# Minibinder variants against interferon regulatory factor 2-like

The target is interferon regulatory factor 2-like, from Euteleostomi.

Target sequence, possibly a single domain: MHQGRLRLRPWLEEQIDSGRHPGVVWLDQKIIFKIPWKHAARHGWNIEKDATLFRNWAIHTGRYKPGADKPDPKTWKANFRCALNSLTDVHELQDKSIKKGHNAFRVYTLLPHSKTVKRHKGICT

Starting binder: NPMSPATRARVMRKAREMRALIREGKPKHLERVRELFEQIDAEAPEDFVDYLEDLVMDYLMAIAAQ

Folding the sequences together gives this model.
Amino acid sequence: MHQGRLRLRPWLEEQIDSGRHPGVVWLDQKIIFKIPWKHAARHGWNIEKDATLFRNWAIHTGRYKPGADKPDPKTWKANFRCALNSLTDVHELQDKSIKKGHNAFRVYTLLPHSKTVKRHKGICT
Amino acid sequence: NPMSPATRARVMRKAREMRALIREGKPKHLERVRELFEQIDAEAPEDFVDYLEDLVMDYLMAIAAQ
């Protein structure tokens, strides 16, 4: 029996709605959300707390199998960032994101689904 | 945002020390690695900081396995 695999945007909306990931929250219900983006070198960084969203995306896409694969949080975070940046109906609000310091986070807005284009607007970094 | 030559030299010296400590892979270096990262983060561009974070994540996984 196969279960359908959600694409990133609907999956992410479910993750935000779930409250399962500390700090991953709506700032404007169903429109604007925040993702904590704490740097691993910061005091208090914990893979079980600060990489859970990225890990769960890796599990969802079949890239990480707990117990079989070694944990690789840099790859989880990079793949998630790349996937999120490739969406044309989700945009980062650069002026609201705090990318340096102890409490780094990124803020995104959702656009109407009908505004999607087939090709990516940016390159993963 | 390009760094001035003086800032670039400072950042690169600290990054070289940070990478050397990470390469040794010992838990005792964690505090110094964090200190160097904080100093670099204060004046380096985001893409360079992100690159160094990747190295730190590998380092954290390696020392946790000891």
């Amino acid at each position: 029996m196969h279960q359908g695999r959600l694409r990133l945007r609907p999956w992410l909306e479910e993750q935000i709605d779930s409250g399962r990931h500390p700090g991953v929250v709506w700032l404007d219900q169903k429109i604007i959300f925040k993702i904590p983006w704490k740097h691993a070198a910061r005091h208090g960084w914990n893979i079980e707390k600060d990489a859970t969203l990225f890990r769960n995306w890796a599990i969802h896409t079949g890239r990480y199998k707990p117990g079989a694969d070694k944990p690789d949080p840099k790859t989880w975070k990079a793949n998630f960032r790349c996937a999120l940046n490739s969406l044309t109906d989700v945009h980062e609000l650069q002026d609201k994101s705090i990318k340096k310091g102890h409490n780094a986070f990124r803020v995104y807005t959702l656009l109407p689904h009908s505004k999607t284009v087939k090709r990516h607007k940016g390159i993963c970094t | 945002n390009p760094m001035s030559p003086a800032t670039r030299a400072r950042v690169m010296r600290k990054a070289r020390e940070m990478r050397a400590l990470i390469r040794e892979g010992k838990p005792k270096h964690l505090e110094r690695v964090r200190e160097l990262f904080e100093q670099i983060d204060a004046e380096a561009p985001e893409d360079f900081v992100d690159y160094l974070e990747d190295l730190v994540m590998d380092y954290l996984m390696a020392i946790a396995a000891q």

All structures and outcomes here are computed predictions, not laboratory measurements.

Round 1. Problem: True or false: compared with the parent (the best design so far, here the starting binder), M61Q alters predicted binding very little. Solution: False; predicted binding deteriorates sharply. Met61, in the binder's third helix, rests against the target's Ile47 and Pro73. With glutamine the binder cannot be placed reliably, perhaps because a polar amide suits this nonpolar patch poorly.

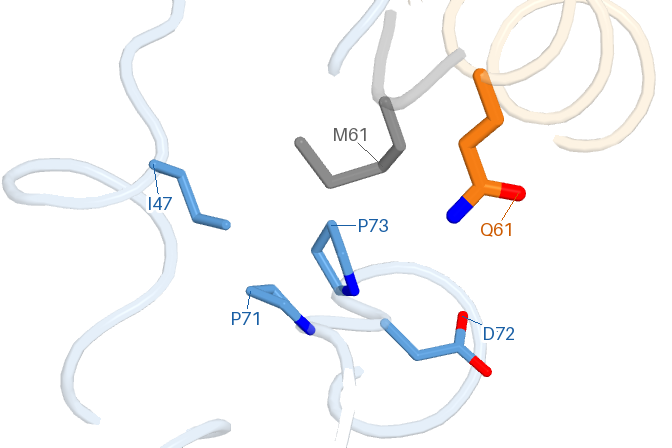
M61Q beside target Ile47, Pro71, Asp72 and Pro73, with the old side chain gray, the new one orange and target residues blue. The close-ups each come from a single predicted structure, whose polar contacts are dashed; the text counts only contacts that most of the models share.

Round 2. Problem: Is the binder predicted to be worse than the parent after E46N? Solution: No, it is predicted to bind better. Glu46, in the binder's third helix, lies against target Lys99, whereas Asn46 meets target Lys100 and hydrogen-bonds to it. A shorter, neutral side chain seems to fit this target loop better. The variant becomes the parent.

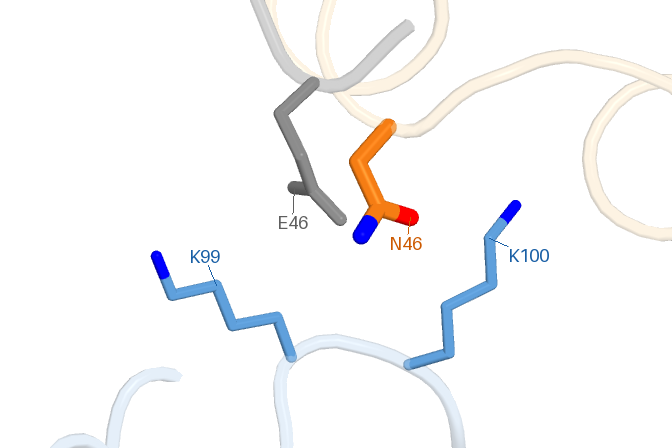
E46N beside target Lys99 and Lys100.

Round 3. Problem: Does the D41P variant gain or lose predicted affinity compared with the parent? Solution: It loses a great deal of predicted affinity. Asp41, in the binder's second helix, forms salt bridges with target Arg42 and Lys100, plus a backbone hydrogen bond to that lysine. Proline only grazes the lysine, and binder Ala44 and Asn46 lose their hydrogen bonds to it while binder Glu38 and Ile40 gain backbone ones. Proline removes the charge and probably distorts the helix too.

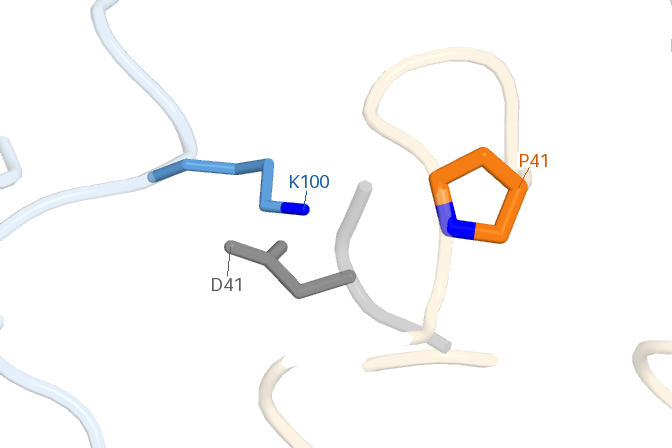
D41P near target Lys100, with the old binder overlaid on the new pose.

Round 4. Problem: True or false: E53Q leaves predicted binding close to the parent's. Solution: False; predicted binding deteriorates greatly. Glu53, in the binder's third helix, sits against target His39 and Ala40, hydrogen-bonds to the Ala40 backbone and forms a salt bridge with target Lys77. The variant yields no dependable complex. Glutamine is nearly the same size as glutamate, which suggests that the charge matters.

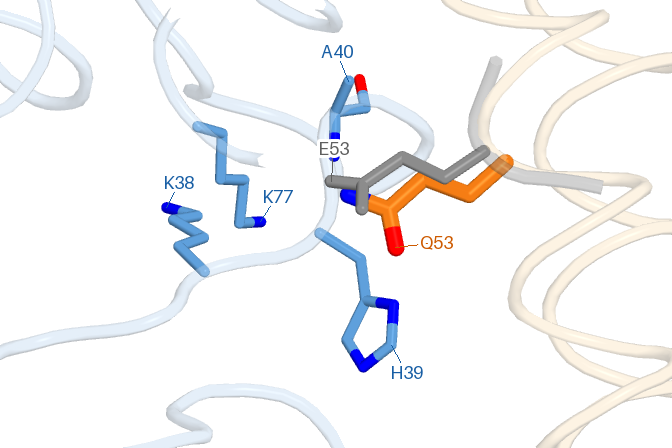
E53Q among target Lys38, His39, Ala40 and Lys77.

Round 5. Problem: Is the binder expected to be worse than the parent after N46Y? Solution: Yes, it is expected to bind far worse. The tyrosine leans on target Lys99 and Lys100 without asparagine's hydrogen bond. Binder Asp41 loses its salt bridge to target Lys100, although binder Asp50 gains one with target Arg81. The bulky ring may disturb the fit around the lysine loop.

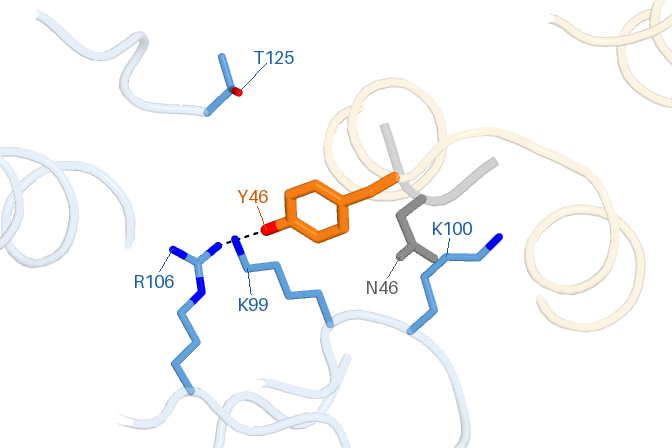
N46Y with target Lys99, Lys100, Arg106 and Thr125.

Round 6. Problem: Does E53Y raise or lower predicted affinity relative to the parent? Solution: Predicted affinity falls steeply, and no trustworthy bound structure emerges. Tyrosine cannot reproduce the salt bridge from binder Glu53 to target Lys77, and its ring may crowd target His39 and Ala40. As with glutamine, the missing negative charge is a likely cause.

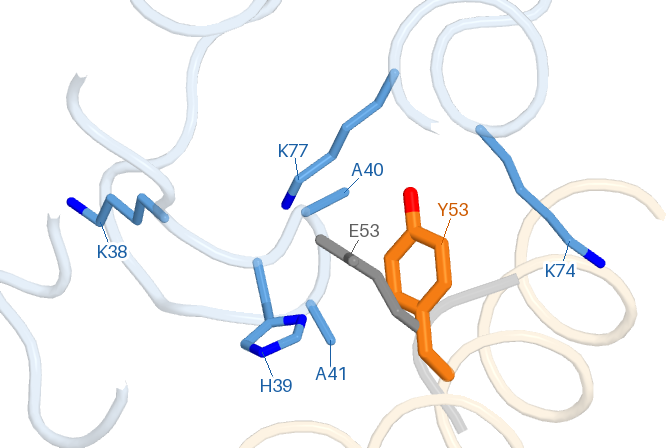
E53Y with target residues including His39, Ala40, Lys74 and Lys77.

Round 7. Problem: True or false: compared with the parent, N46S makes little difference to predicted binding. Solution: True, and the parent keeps Asn46. Serine only brushes target Lys99 and Lys100, giving up the hydrogen bond to the latter, while binder Asp50 gains a salt bridge with target Arg106. Being small and neutral may count for more at position 46 than that particular hydrogen bond.

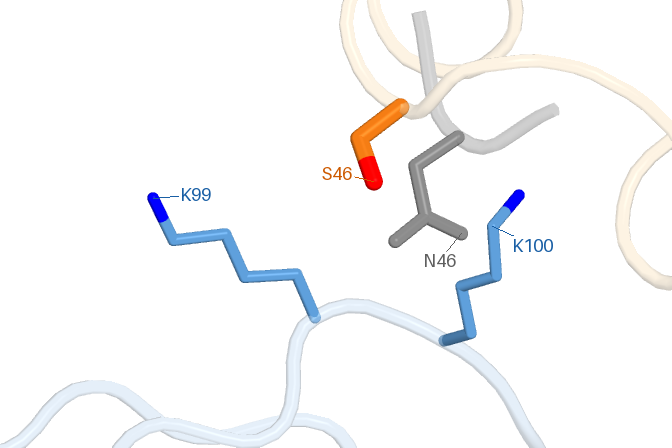
N46S near target Lys99 and Lys100.

Round 8. Problem: Does F37A give a worse predicted binder than the parent? Solution: Yes, it is predicted to bind much worse. Phe37, in the binder's second helix, lies across target His39, Ala41 and Arg42. With alanine the binder's placement becomes uncertain, presumably because a methyl group cannot cover the loop surface that the ring does.

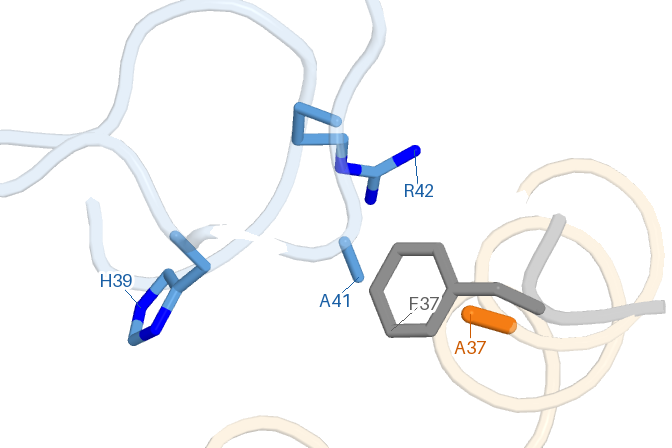
F37A facing target His39, Ala41 and Arg42.

Round 9. Problem: Does the R34L variant gain or lose computed affinity against the parent? Solution: It loses computed affinity heavily. Arg34, in the binder's second helix, rests on target His43. The leucine variant has no reliable bound arrangement to inspect, but a shorter, nonpolar side chain may lack the reach and polarity that suit this histidine.

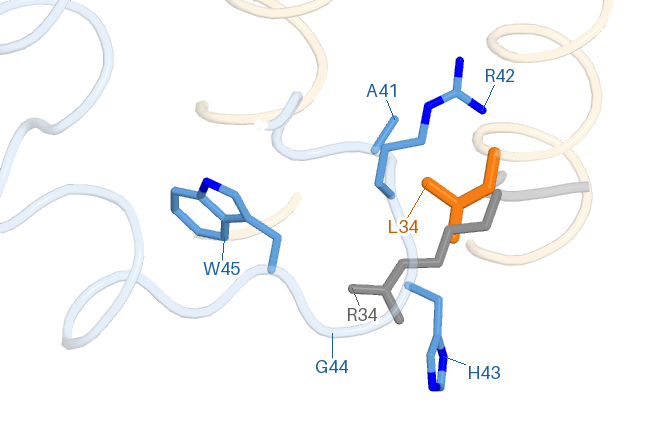
R34L beside the target stretch from Ala41 to Trp45.

Round 10. Problem: True or false: F37R hardly alters the parent's predicted binding. Solution: False; predicted binding deteriorates severely. Arginine touches target His39 and hydrogen-bonds to it, but lacks the ring's contacts with target Ala41 and Arg42. Binder Asp41 also loses its salt bridges to target Arg42 and Lys100. Taken with F37A, this suggests that the site needs a broad nonpolar surface, which a new hydrogen bond does not replace.

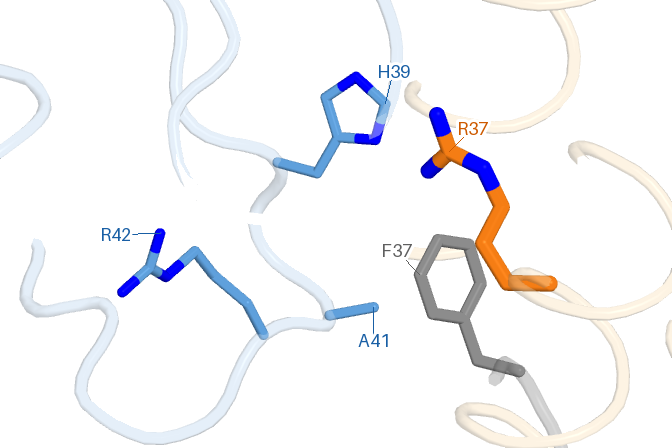
F37R facing target His39, Ala41 and Arg42.

Round 11. Problem: Is the binder predicted to be worse than the parent after D50E? Solution: No, it is predicted to bind better. Asp50, in the binder's third helix, scarcely reaches target His39 and Arg106, whereas Glu50 forms a salt bridge with that arginine. The extra methylene probably supplies the reach. Meanwhile, binder Asn46 trades its hydrogen bond to target Lys100 for contact with Lys99. The new parent carries E46N/D50E.

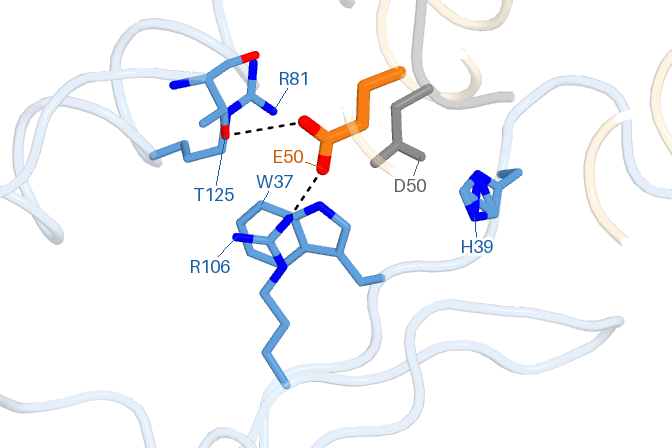
D50E with target Trp37, His39, Arg81, Arg106 and Thr125.

Round 12. Problem: Does the D41E variant gain or lose predicted affinity compared with the parent? Solution: It loses predicted affinity. Glutamate keeps the salt bridge to target Arg42 and adds a hydrogen bond to target His39, but gives up the salt bridge to target Lys100 and the hydrogen bond to the neighboring Gly101 backbone. The charge is the same, so aspartate's shorter length appears to fit better.

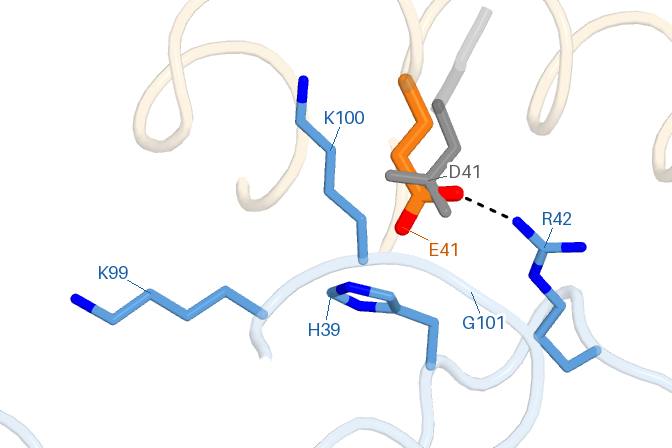
D41E among target His39, Arg42, Lys99, Lys100 and Gly101.

Round 13. Problem: True or false: relative to the parent, D58Q has little effect on modeled binding. Solution: False; modeled binding deteriorates. Asp58, in the binder's third helix, forms a salt bridge with target Lys74 but also lies near the negatively charged target Asp72. Glutamine still touches the lysine, without pairing charges. The lost attraction apparently outweighs any relief from repulsion.

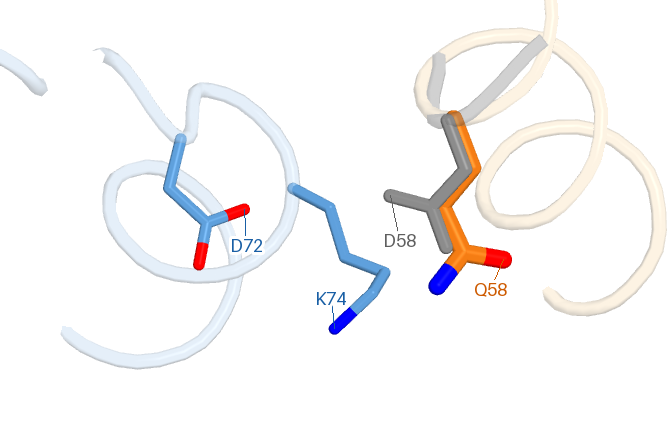
D58Q beside target Asp72 and Lys74.

Round 14. Problem: Is the binder expected to be worse than the parent after M61F? Solution: Yes, it is expected to bind far worse. Phenylalanine is nonpolar, like the methionine that lies on target Ile47 and Pro73, yet it gives no convincing complex. Considered alongside M61Q, this suggests that the patch needs a side chain that is flexible as well as hydrophobic.

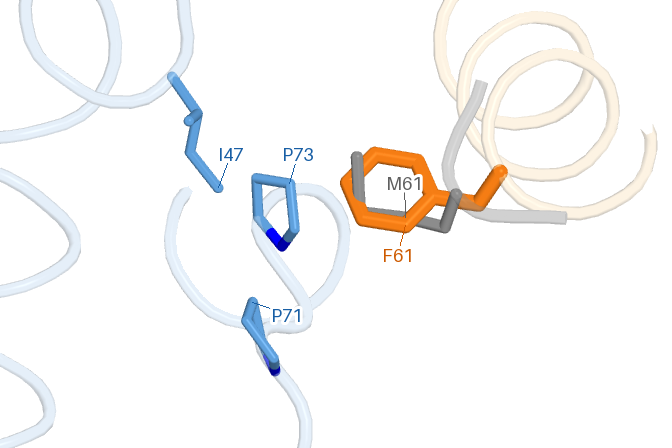
M61F beside target Ile47, Pro71 and Pro73.

Round 15. Problem: Does the E53D variant gain or lose predicted affinity relative to the parent? Solution: It gains predicted affinity. Aspartate keeps the salt bridge to target Lys77 and the hydrogen bond to the target's Ala40 backbone, and adds another to the Ala41 backbone. Binder Glu50 gains hydrogen bonds to target Trp37 and His39, as does binder Asn46 to target Arg106, though binder Arg34 loses its bond to target Ala41. The shorter acid may let the helix sit closer. E53D joins the parent.

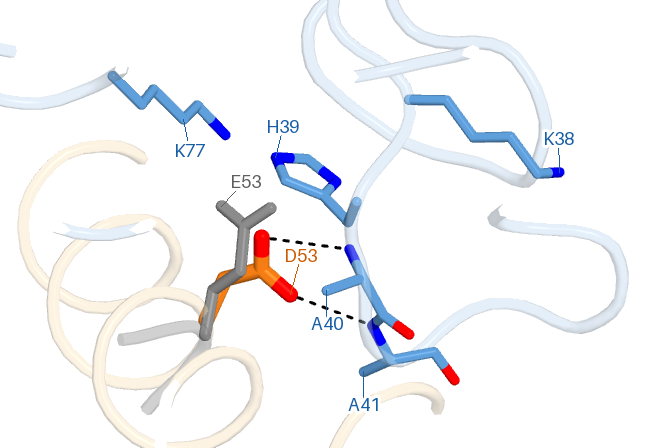
E53D among target Lys38, His39, Ala40, Ala41 and Lys77.

Round 16. Problem: True or false: compared with the parent, A44T alters predicted binding very little. Solution: True, and the parent keeps Ala44. This binder loop residue hydrogen-bonds to target Lys100 through its backbone, as threonine also does, which probably explains the tolerance. Shifts elsewhere may cancel out: binder Asp47 gains a salt bridge with target Lys99, while the hydrogen bonds to target Gly101 from Asp41 and to target Arg106 from Asn46 disappear.

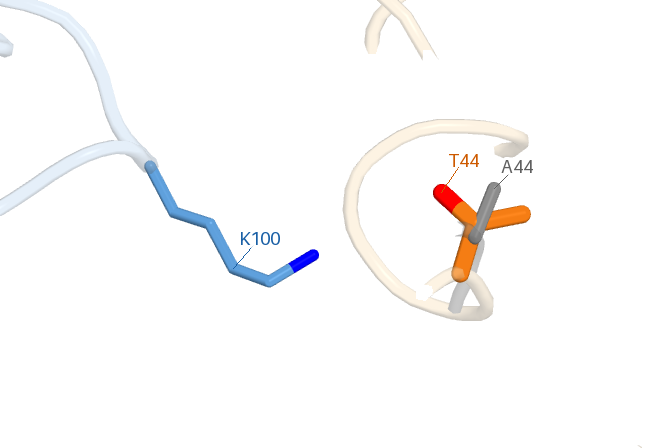
A44T next to target Lys100.

Round 17. Problem: Does K14L give a worse predicted binder than the parent? Solution: No, it is predicted to bind about the same. Position 14 lies in the binder's first helix, where neither lysine nor leucine makes lasting contact with the target. The change is not carried forward.

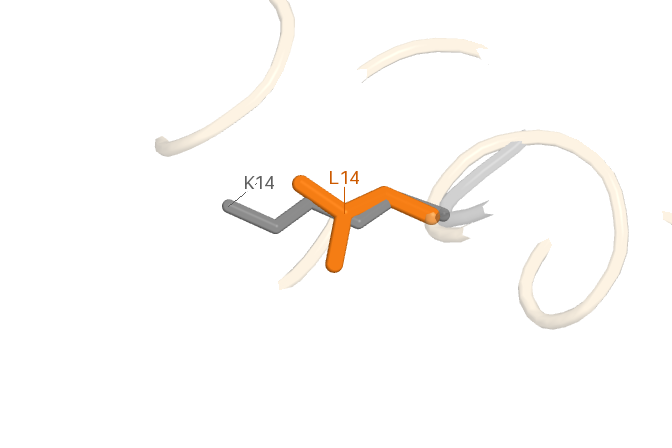
K14L, with no target residue near enough to draw.

Round 18. Problem: Does the V56F variant gain or lose predicted affinity compared with the parent? Solution: Neither; predicted affinity is roughly conserved, and the parent stands. Both side chains reach from the binder's third helix onto target Ala40 and Ala41. There seems to be room for the ring, though binder Met57 loses contact with target Trp45, binder Leu60 leaves target Ala40, and binder Arg34 loses its hydrogen bond to target His43.

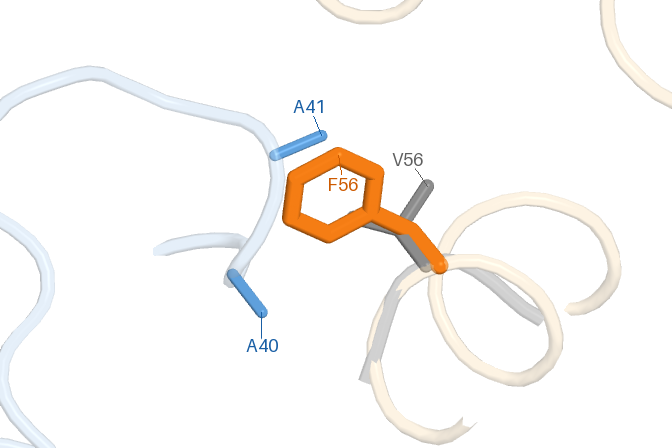
V56F against target Ala40 and Ala41.

The best design in the series is E46N/D50E/E53D, which has a confidently modeled interface and is predicted to bind far better than the starting binder.

Final binder: NPMSPATRARVMRKAREMRALIREGKPKHLERVRELFEQIDAEAPNDFVEYLDDLVMDYLMAIAAQ

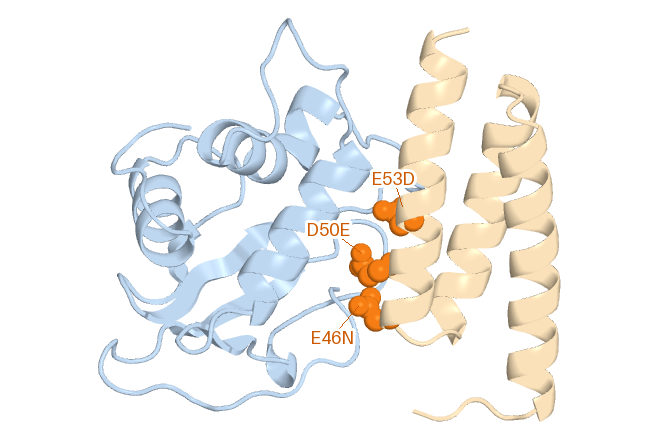
The final complex, with the target pale blue, the binder pale orange and the E46N/D50E/E53D side chains as orange spheres.

The predictions favor a binder whose second and third helices present acids of well-matched length to the target's basic residues. Aspartate suits binder position 41, between target Arg42 and Lys100, and position 53, between target Lys77 and the Ala40 and Ala41 backbone. The longer glutamate suits position 50, reaching target Arg106, and a negative charge suits position 58, opposite target Lys74.

Around these acids, the predictions favor the binder's aromatic Phe37 on target His39 and Ala41, its flexible Met61 on target Ile47 and Pro73, its Arg34 on target His43, and a small, neutral polar residue at position 46. Binder positions 14, 44 and 56 tolerate the changes tried. The predictions argue against neutralizing 53 or 58, and against leucine at 34, alanine or arginine at 37, proline or glutamate at 41, tyrosine at 46, and glutamine or phenylalanine at 61.